# Designing an antibody against rat GDF15

An arginine stands out at this site on rat growth/differentiation factor 15 (GDF15), offering a positive charge from a loop beside strands rich in hydrophobic side chains. The binder is an antibody Fv, made of VH and VL chains. Every structure and outcome here is a computed prediction, untested by experiment.

Target: SAHLHPRDSCPLGPGRCCHLETVQATLEDLGWSDWVLSPRQLQLSMCVGECPHLYRSANTHALIKARLHGLQPDRVPAPCCVPSSYTPVVLMHRTDSGVSLQTYDDLVAQGCHCA

Starting design: VH: EVQLVESGGGLVQPGGSLRLSCAASGFTFDVYFMNWVRQAPGKGLEWVGEIENLVLIQTTHYAESVKGRFTISRDDSKNSLYLQMNSLKTEDTAVYYCAREGFEEVDGLLHSLESDPWGQGTTVTVSS VL: DIVMTQTPLSLSVTPGQPASISCKSSQSLDPSIPIFSLNWVLQKPGQSPQRLIYEVSKRDSGVPDRFSGSGSGTDFTLKISRVEAEDVGVYYCMQNRNGLTFGQGTKLEIK

Folding the sequences together gives this model.
């Protein structure tokens, strides 16, 4: 039904709603300088922006959460902009035995939705 | 057999730009660092910068003397490394080499390769 | 930045005699990260640089066993047990932990 369909266009204007944005972070920023050897800087895709009513809702729970926020804003927060999917990345890091590679499946966001 | 071949050197005026290339052959792109190193006439070796290649992430790191003026990039389809040099100074006159730092994984740990090549160099002259 | 200081800057050696080159780093090189450590590079006359030693003491493929590297912390040494005419050139120590930085070079000549 129309009551369960998420909104695809941003009612707040370009760039204001939940979307993927790239930020650069150093190992110092993350507190990883003592164990990560490479890369020295990371380009991280982050989910940023607002989740207005029904915008890109992740699932039925998120739709209900958005509705209840409209009715009971003090008890139910608005949905949050969070990753819907991730791109795997490889880090080079030190271990007790030497240096190894570690793949992280949930470090860099690839898509965003409201939940 | 792994080979690195630099090209693109030449004569340029101060303030000018030049783009160097390093063509790689004989290896596949895995985990490695690629470096640009230069040698001014009659002088020792000086590091210019590196690109750290970790599968899905590439980052660059530069010597203070070239930061903001030089940019390293890579084109996987051409198996090539580039050095874009802008705002050139007479102090940038040198032979420019590319060099690989390769790694292999053995029993979950990284080791240096037993052979890592340097290119033959390409000459850049910055003068009026 | 890690500063590498080499001594001597010039060596003149009789063929068949040993040679020794010292390299001191401004910061300790961590032995738990052997792939980012101390290296030795040789530049023969008219040629591009070639790596001789990596990970302090490991010889590159094809390097004769008369070359040996040693050291730890901040103090490193390259030894040539019996110098040959083909060994002439400039020897550089090089750290690869944080970028690459080189010593000033040691020119080896035959008497």
């Amino acid at each position: 039904s129309a009551h369960l369909h998420p909104r695809d266009s941003c009612p707040l204007g370009p760039g204001r709603c939940c979307h993927l944005e790239t930020v650069q972070a150093t190992l110092e920023d993350l507190g990883w300088s003592d164990w990560v050897l490479s890369p020295r800087q990371l380009q991280l895709s982050m989910c940023v922006g607002e989740c207005p009513h029904l915008y890109r809702s992740a699932n039925t729970h998120a739709l209900i959460k958005a509705r209840l926020h409209g009715l009971q804003p003090d008890r139910v927060p608005a949905p949050c902009c969070v990753p819907s999917s991730y791109t795997p990345v490889v880090l080079m890091h030190r271990t007790d035995s030497g240096v190894s590679l570690q793949t992280y499946d949930d470090l860099v966001a690839q898509g965003c939705h409201c939940a | 057999e792994v080979q690195l071949v630099e090209s693109g050197g030449g004569l340029v005026q101060p303030g000018g730009s030049l783009r160097l290339s390093c063509a790689a052959s004989g290896f596949t792109f895995d985990v490695y660092f690629m470096n640009w190193v230069r040698q001014a006439p009659g002088k020792g070796l000086e590091w210019v910068g590196e690109i750290e290649n970790l599968v899905l992430i590439q980052t660059t790191h530069y010597a203070e003397s070239v930061k903001g003026r030089f940019t390293i990039s890579r084109d996987d389809s051409k198996n090539s490394l580039y050095l874009q040099m802008n705002s050139l100074k007479t102090e940038d006159t040198a032979v420019y080499y590319c060099a690989r730092e390769g790694f292999e994984e053995v029993d979950g740990l990284l080791h240096s390769l037993e052979s890592d090549p340097w290119g033959q160099g390409t000459t850049v002259t910055v003068s009026s | 930045d890690i500063v590498m200081t080499q001594t001597p800057l010039s060596l003149s050696v009789t063929p068949g005699q040993p040679a020794s080159i010292s390299c001191k780093s401004s910061q300790s090189l961590d032995p738990s990260i052997p792939i980012f450590s101390l290296n030795w590079v040789l530049q023969k006359p008219g040629q591009s640089p070639q790596r001789l030693i990596y990970e302090v003491s490991k010889r590159d493929s094809g390097v004769p066993d008369r070359f040996s590297g040693s050291g730890s912390g901040t103090d490193f040494t390259l030894k040539i047990s019996r110098v040959e005419a083909e060994d002439v050139g400039v020897y550089y120590c090089m750290q690869n932990r944080n970028g690459l930085t080189f010593g000033q070079g040691t020119k080896l000549e035959i008497k």

Numbering is sequential along each chain. Binder residues carry a VH or VL label, and unlabelled residues belong to the target.

In the starting model, that arginine, Arg40, forms salt bridges with VH Glu50 and VH Glu52. CDR-H2 lies over Pro39 and the stretch from Pro88 to Val90, while CDR-H3 covers Met92, Val99 and Leu101. From CDR-L1, VL Asp30 pairs with Arg94.

Mutant 1. As long as VH I57M and VL G99W are included, the binder is expected to underperform the starting design. VH Ile57 rests against Pro39 and Val89, and VL Gly99 just grazes Arg40. The mutant cannot be placed reliably on the target. Either losing the branched isoleucine or crowding Arg40 with tryptophan could be responsible, and both swaps are dropped.

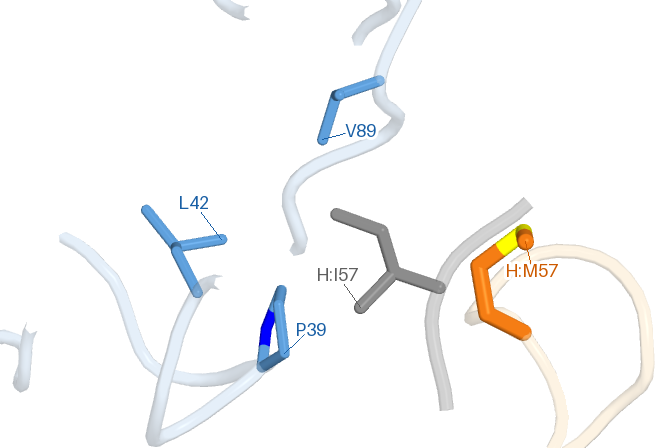
VH I57M near Pro39, Leu42 and Val89, with the old side chain gray, the new one orange and target residues blue. These views use one predicted model apiece and draw its polar contacts as dashes; the discussion ignores those that don't recur across predictions.

Mutant 2. With VH L54I in place, predicted binding is about the same. This CDR-H2 leucine touches Ser38, Pro39 and Met92, whereas the isoleucine finds no lasting contact. The binder shifts, VH Glu52 loses its salt bridge to Arg40, and VH Leu56 reaches Val90. The contacts do not explain why the losses cost so little. The starting design stays.

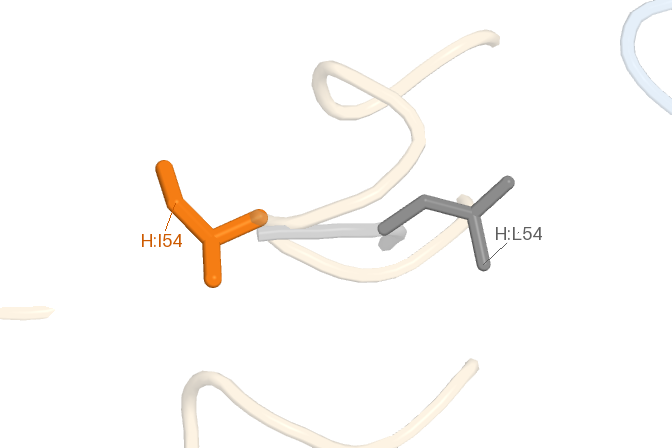
VH L54I, with the old binder overlaid on the new pose and no target residue close enough to draw.

Mutant 3. The thing to know about VH L110E is that it greatly weakens the predicted interaction. This CDR-H3 leucine nestles among Met92, Val99 and Leu101, with a backbone-to-backbone hydrogen bond to Val99. With glutamate, no dependable binding arrangement emerges, probably because burying a charge on this greasy patch is costly. The leucine stays.

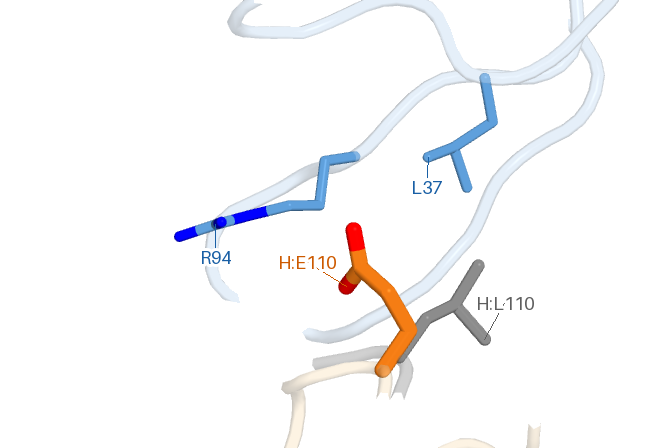
VH L110E with Leu37 and Arg94, the old binder overlaid on the new pose.

Mutant 4. If VH L56W and VH E101K are introduced, the computed verdict for binding is improvement. VH Leu56 touches only Pro88, while the broader tryptophan covers Val90 too. VH position 101, in CDR-H3, has no persistent target contact with either charge. Elsewhere, VL Asn98 settles against Arg40. Extra hydrophobic coverage may help, but its effect cannot be separated from the charge reversal. Both swaps carry forward.

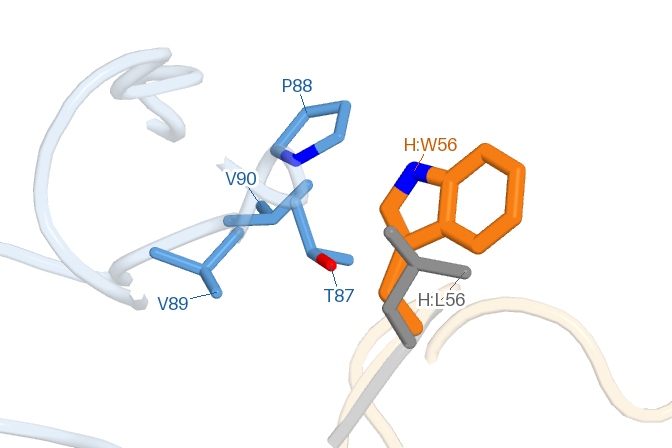
VH L56W beside Thr87, Pro88, Val89 and Val90.

Mutant 5. Following VH Q58G and VH L109E, predicted binding is sharply reduced. VH Gln58, in CDR-H2, has no regular partner on the target, while VH Leu109, in CDR-H3, leans on Ser97 and Gly98. The mutant's placement is too uncertain to tell whether added flexibility, added charge or their combination is at fault. The pair is discarded.

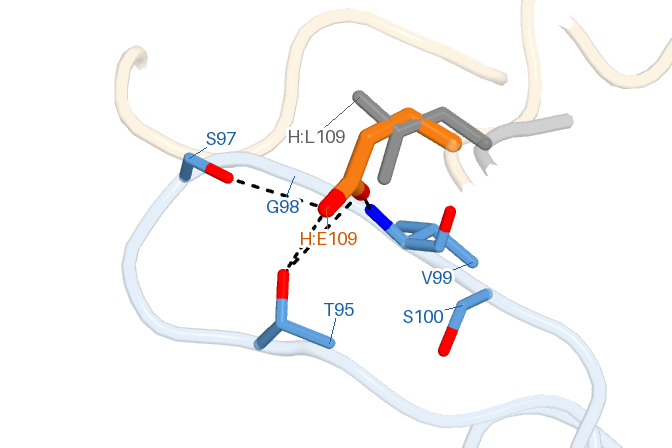
VH L109E beside Thr95 and the stretch from Ser97 to Ser100.

Mutant 6. Judged against the best design so far, VH F29S with VH L109E confers improved binding in the model. VH position 29, in CDR-H1, makes no steady contact before or after. VH Glu109 trades leucine's packing for hydrogen bonds to Thr95, Ser97 and the Val99 backbone, while CDR-H2 loses some contact with Met92 and Pro39. This polar turn can apparently accommodate a carboxylate, so glutamate alone seems not to explain mutant 5. Both swaps are kept and share the credit.

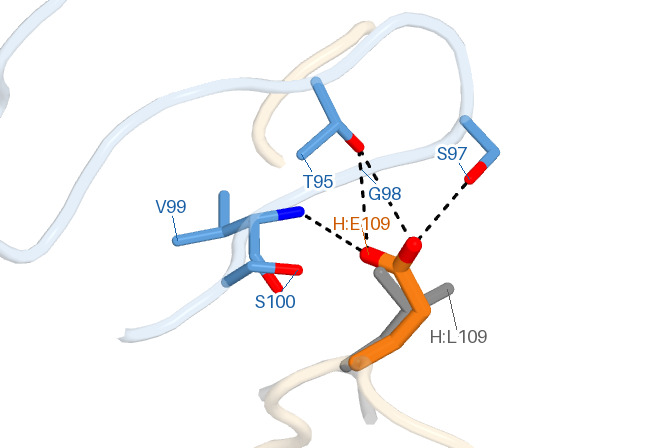
VH L109E with Thr95, Ser97, Gly98, Val99 and Ser100.

Mutant 7. As long as it carries VH L54I and VH E109R, the binder is predicted to trail the best design so far. Arginine lies against Ser97 and bonds to its backbone, but gives up glutamate's bonds to Thr95 and Val99. VH Ile54 keeps Ser38 and exchanges Pro39 for Val90 and Met92. VL Arg97 also comes close to Arg40, so repulsion may add to the cost of the lost bonds. Neither swap is kept.

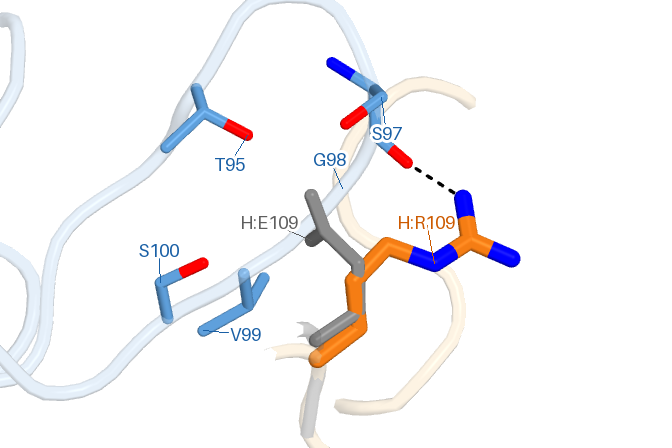
VH E109R beside Thr95 and the stretch from Ser97 to Ser100.

Mutant 8. With VH E109D and VH L110I in place, modelled binding is slightly worse. The shorter aspartate only brushes the turn where glutamate makes hydrogen bonds. Isoleucine preserves the backbone bond to Val99 and the contact with Leu101, but touches Ser100 instead of Met92. Reach and shape seem to matter even when the chemistry is conserved, and both swaps are set aside.

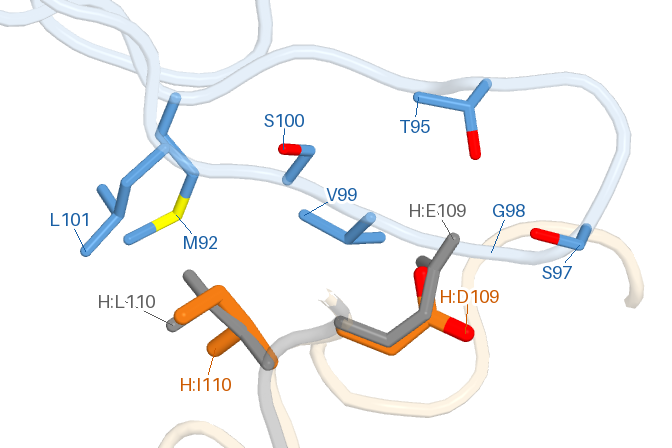
VH L110I and VH E109D with target residues including Met92, Thr95, Ser97, Val99 and Leu101.

Mutant 9. The thing to know about VL P31K is that it leaves the predicted interaction essentially alone. Neither residue at this CDR-L1 position holds on to the target. Elsewhere, CDR-H2 regains contact with Met92 and Pro39, while the losses include the hydrogen bond from VL Ser32 to Arg94. These changes may cancel out, and the proline stays.

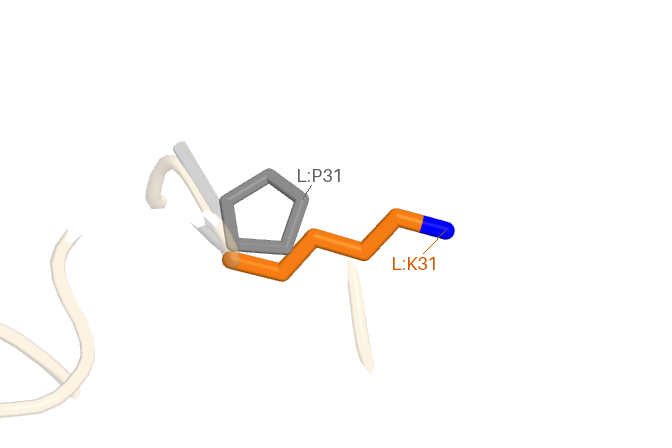
VL P31K, with no target residue close enough to draw.

Mutant 10. If VH Q58G is introduced alone, the predicted verdict is slight improvement. Neither glutamine nor glycine engages the target, and VH Glu52 loses its bond to the Arg40 backbone, so the contacts offer no explanation. The swap carries forward. Both swaps from mutant 5 are now present, this time alongside VH Ser29, which suggests that their effect depends on the surrounding sequence.

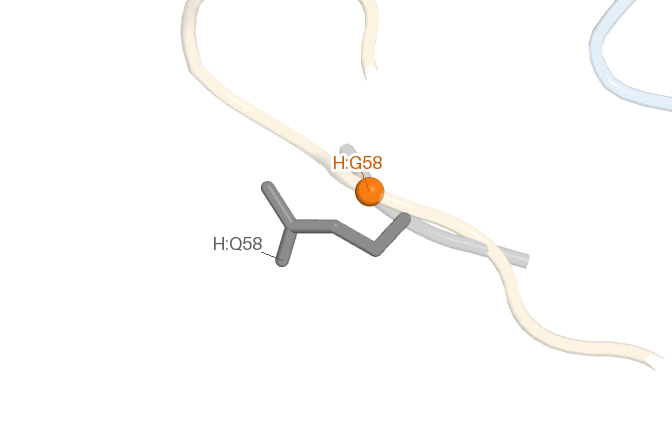
VH Q58G, with no target residue near enough to show.

Mutant 11. Following VH L54I and VL N98G, computed binding is reduced. VL Asn98, in CDR-L3, lies against Arg40 and hydrogen-bonds to it through its own backbone, whereas glycine hardly reaches it. VH Glu50 also loses its salt bridge there. VH Ile54 adds Met92 to leucine's contacts with Ser38 and Val90. Since VH L54I alone is neutral in the starting design, a looser hold on Arg40 is the likelier cause. Both swaps are dropped.

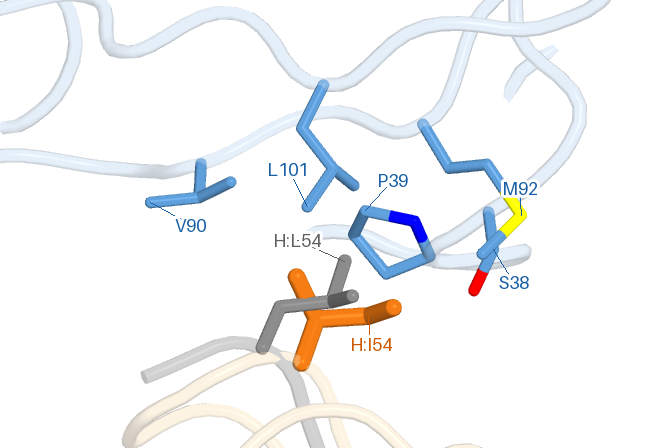
VH L54I among Ser38, Pro39, Val90, Met92 and Leu101.

Mutant 12. Judged against the best design so far, VH W56N with VH E109S confers little change in predicted binding. Tryptophan's spread over Pro88, Val90 and Thr103 gives way to a hydrogen bond from asparagine to the Pro88 backbone. Serine merely skims the turn, losing glutamate's bond to Ser97. New hydrogen bonds to Arg40 from VH Glu52 and VH His61 may compensate. This mutant is not adopted.

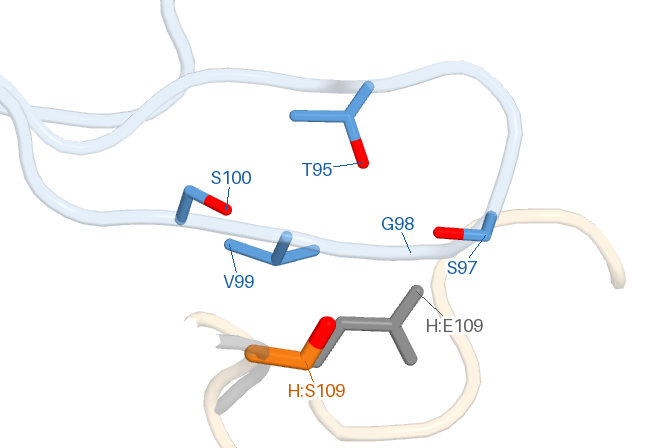
VH E109S beside Thr95 and the stretch from Ser97 to Ser100.

Mutant 13. As long as VH G108W is included, the binder is expected to fall behind the best design so far. The backbone at this CDR-H3 position bonds to Ser100 either way, and the large ring adds no packing. VH Glu50 loses its salt bridge and CDR-H2 both gains and loses contacts, so the bulk may disturb how the binder sits. The glycine stays.

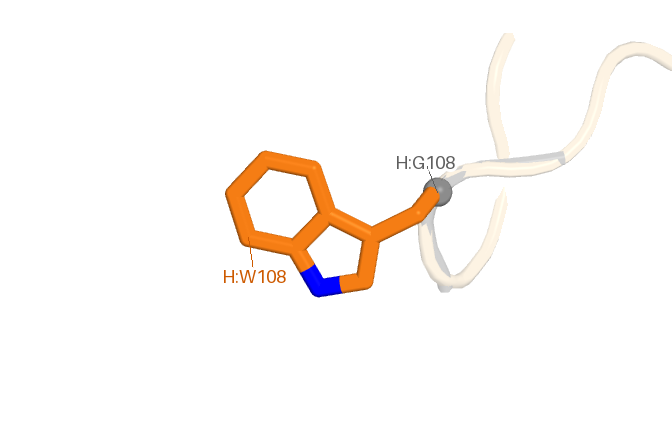
VH G108W, with no target residue drawn.

Mutant 14. With VH E52Y and VL N98Y in place, the binder is predicted to bind worse. VH Glu52 hydrogen-bonds to Ser38 and pairs with the charge of Arg40, while tyrosine simply rests on Ser38 and Met92. VH Phe33 loses contact with those same residues. VL Tyr98 scarcely meets Arg40, which the asparagine holds. Aromatic bulk seems a poor substitute for the arginine's polar partners, and neither swap is kept.

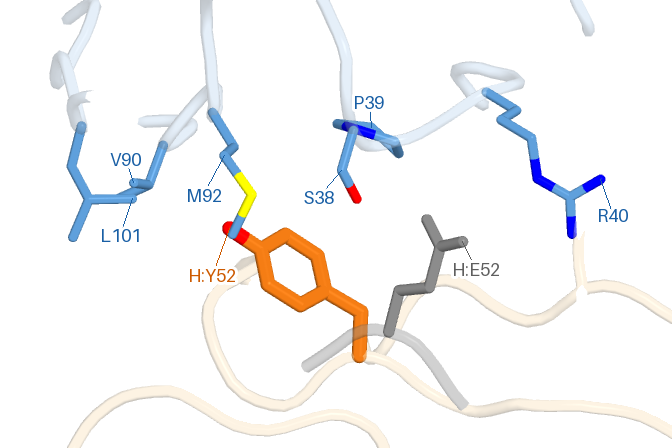
VH E52Y with Ser38, Pro39, Arg40, Val90, Met92 and Leu101.

Mutant 15. Following VH W56N and VH E109L, predicted binding is slightly enhanced. Asparagine replaces tryptophan's broad packing with a contact on Thr87 and a bond to the Pro88 backbone, and neighbouring VH Val55 gains a backbone-to-backbone bond with Val90. Leucine gives up glutamate's hydrogen bond to lie on Ser97 and Gly98 again. Only VH position 109 differs from mutant 12, suggesting that leucine's fuller contact has a small edge over serine. Both swaps are kept.

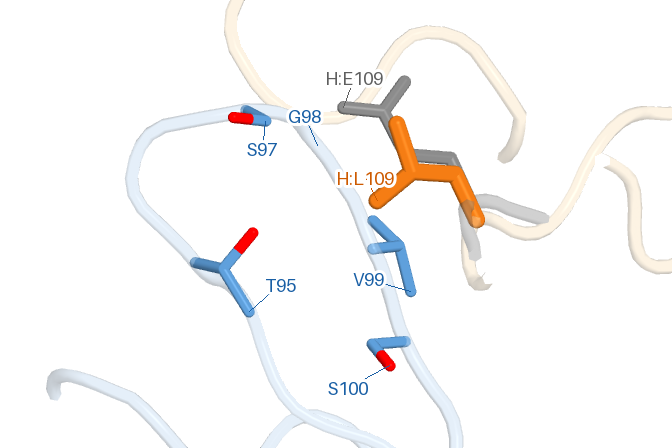
VH E109L beside Thr95 and the stretch from Ser97 to Ser100.

Mutant 15 is the best design overall, differing from the start by VH F29S, VH L56N, VH Q58G and VH E101K. It is predicted to bind far better than the starting design, with moderate confidence in the modelled interface.

Final design: VH: EVQLVESGGGLVQPGGSLRLSCAASGFTSDVYFMNWVRQAPGKGLEWVGEIENLVNIGTTHYAESVKGRFTISRDDSKNSLYLQMNSLKTEDTAVYYCARKGFEEVDGLLHSLESDPWGQGTTVTVSS VL: DIVMTQTPLSLSVTPGQPASISCKSSQSLDPSIPIFSLNWVLQKPGQSPQRLIYEVSKRDSGVPDRFSGSGSGTDFTLKISRVEAEDVGVYYCMQNRNGLTFGQGTKLEIK

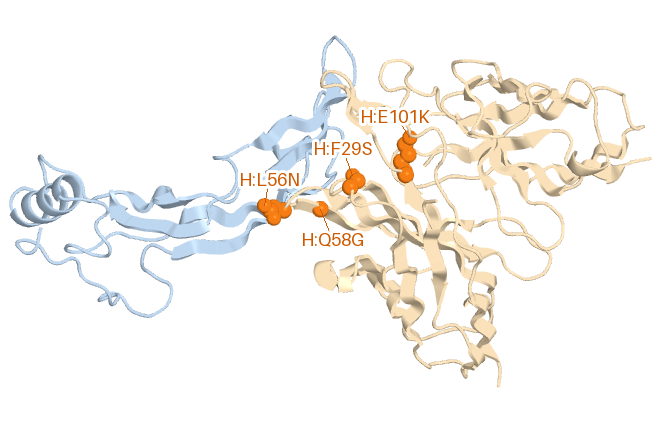
The whole final complex, with the target pale blue, the binder pale orange and side chains that differ from the start as orange spheres.

The predictions favor a binder that surrounds Arg40 with acidic and polar partners: VH Glu50, VH Glu52 and VL Asn98. Arg94 gets similar treatment from VL Asp30 and VL Ser32, though neither is varied here. The patch of Met92, Val99 and Leu101 calls for hydrophobic side chains, notably VH Leu110, with VH Phe33, VH Phe103 and VL Phe36 also resting on Met92.

In CDR-H2, the favored design uses VH Leu54, VH Val55 and VH Ile57 for nonpolar packing. VH position 56 accepts either a broad tryptophan or a hydrogen-bonding asparagine, and VH position 109 likewise accepts leucine or glutamate, depending on context. VH Ser29, VH Gly58 and VH Lys101 make no steady target contact, and only the glycine's slight benefit is seen in isolation.

The predictions argue against a negative charge at VH position 110, tryptophan in place of VH Gly108, and combinations that strip Arg40 of its partners or bring a positive charge near it.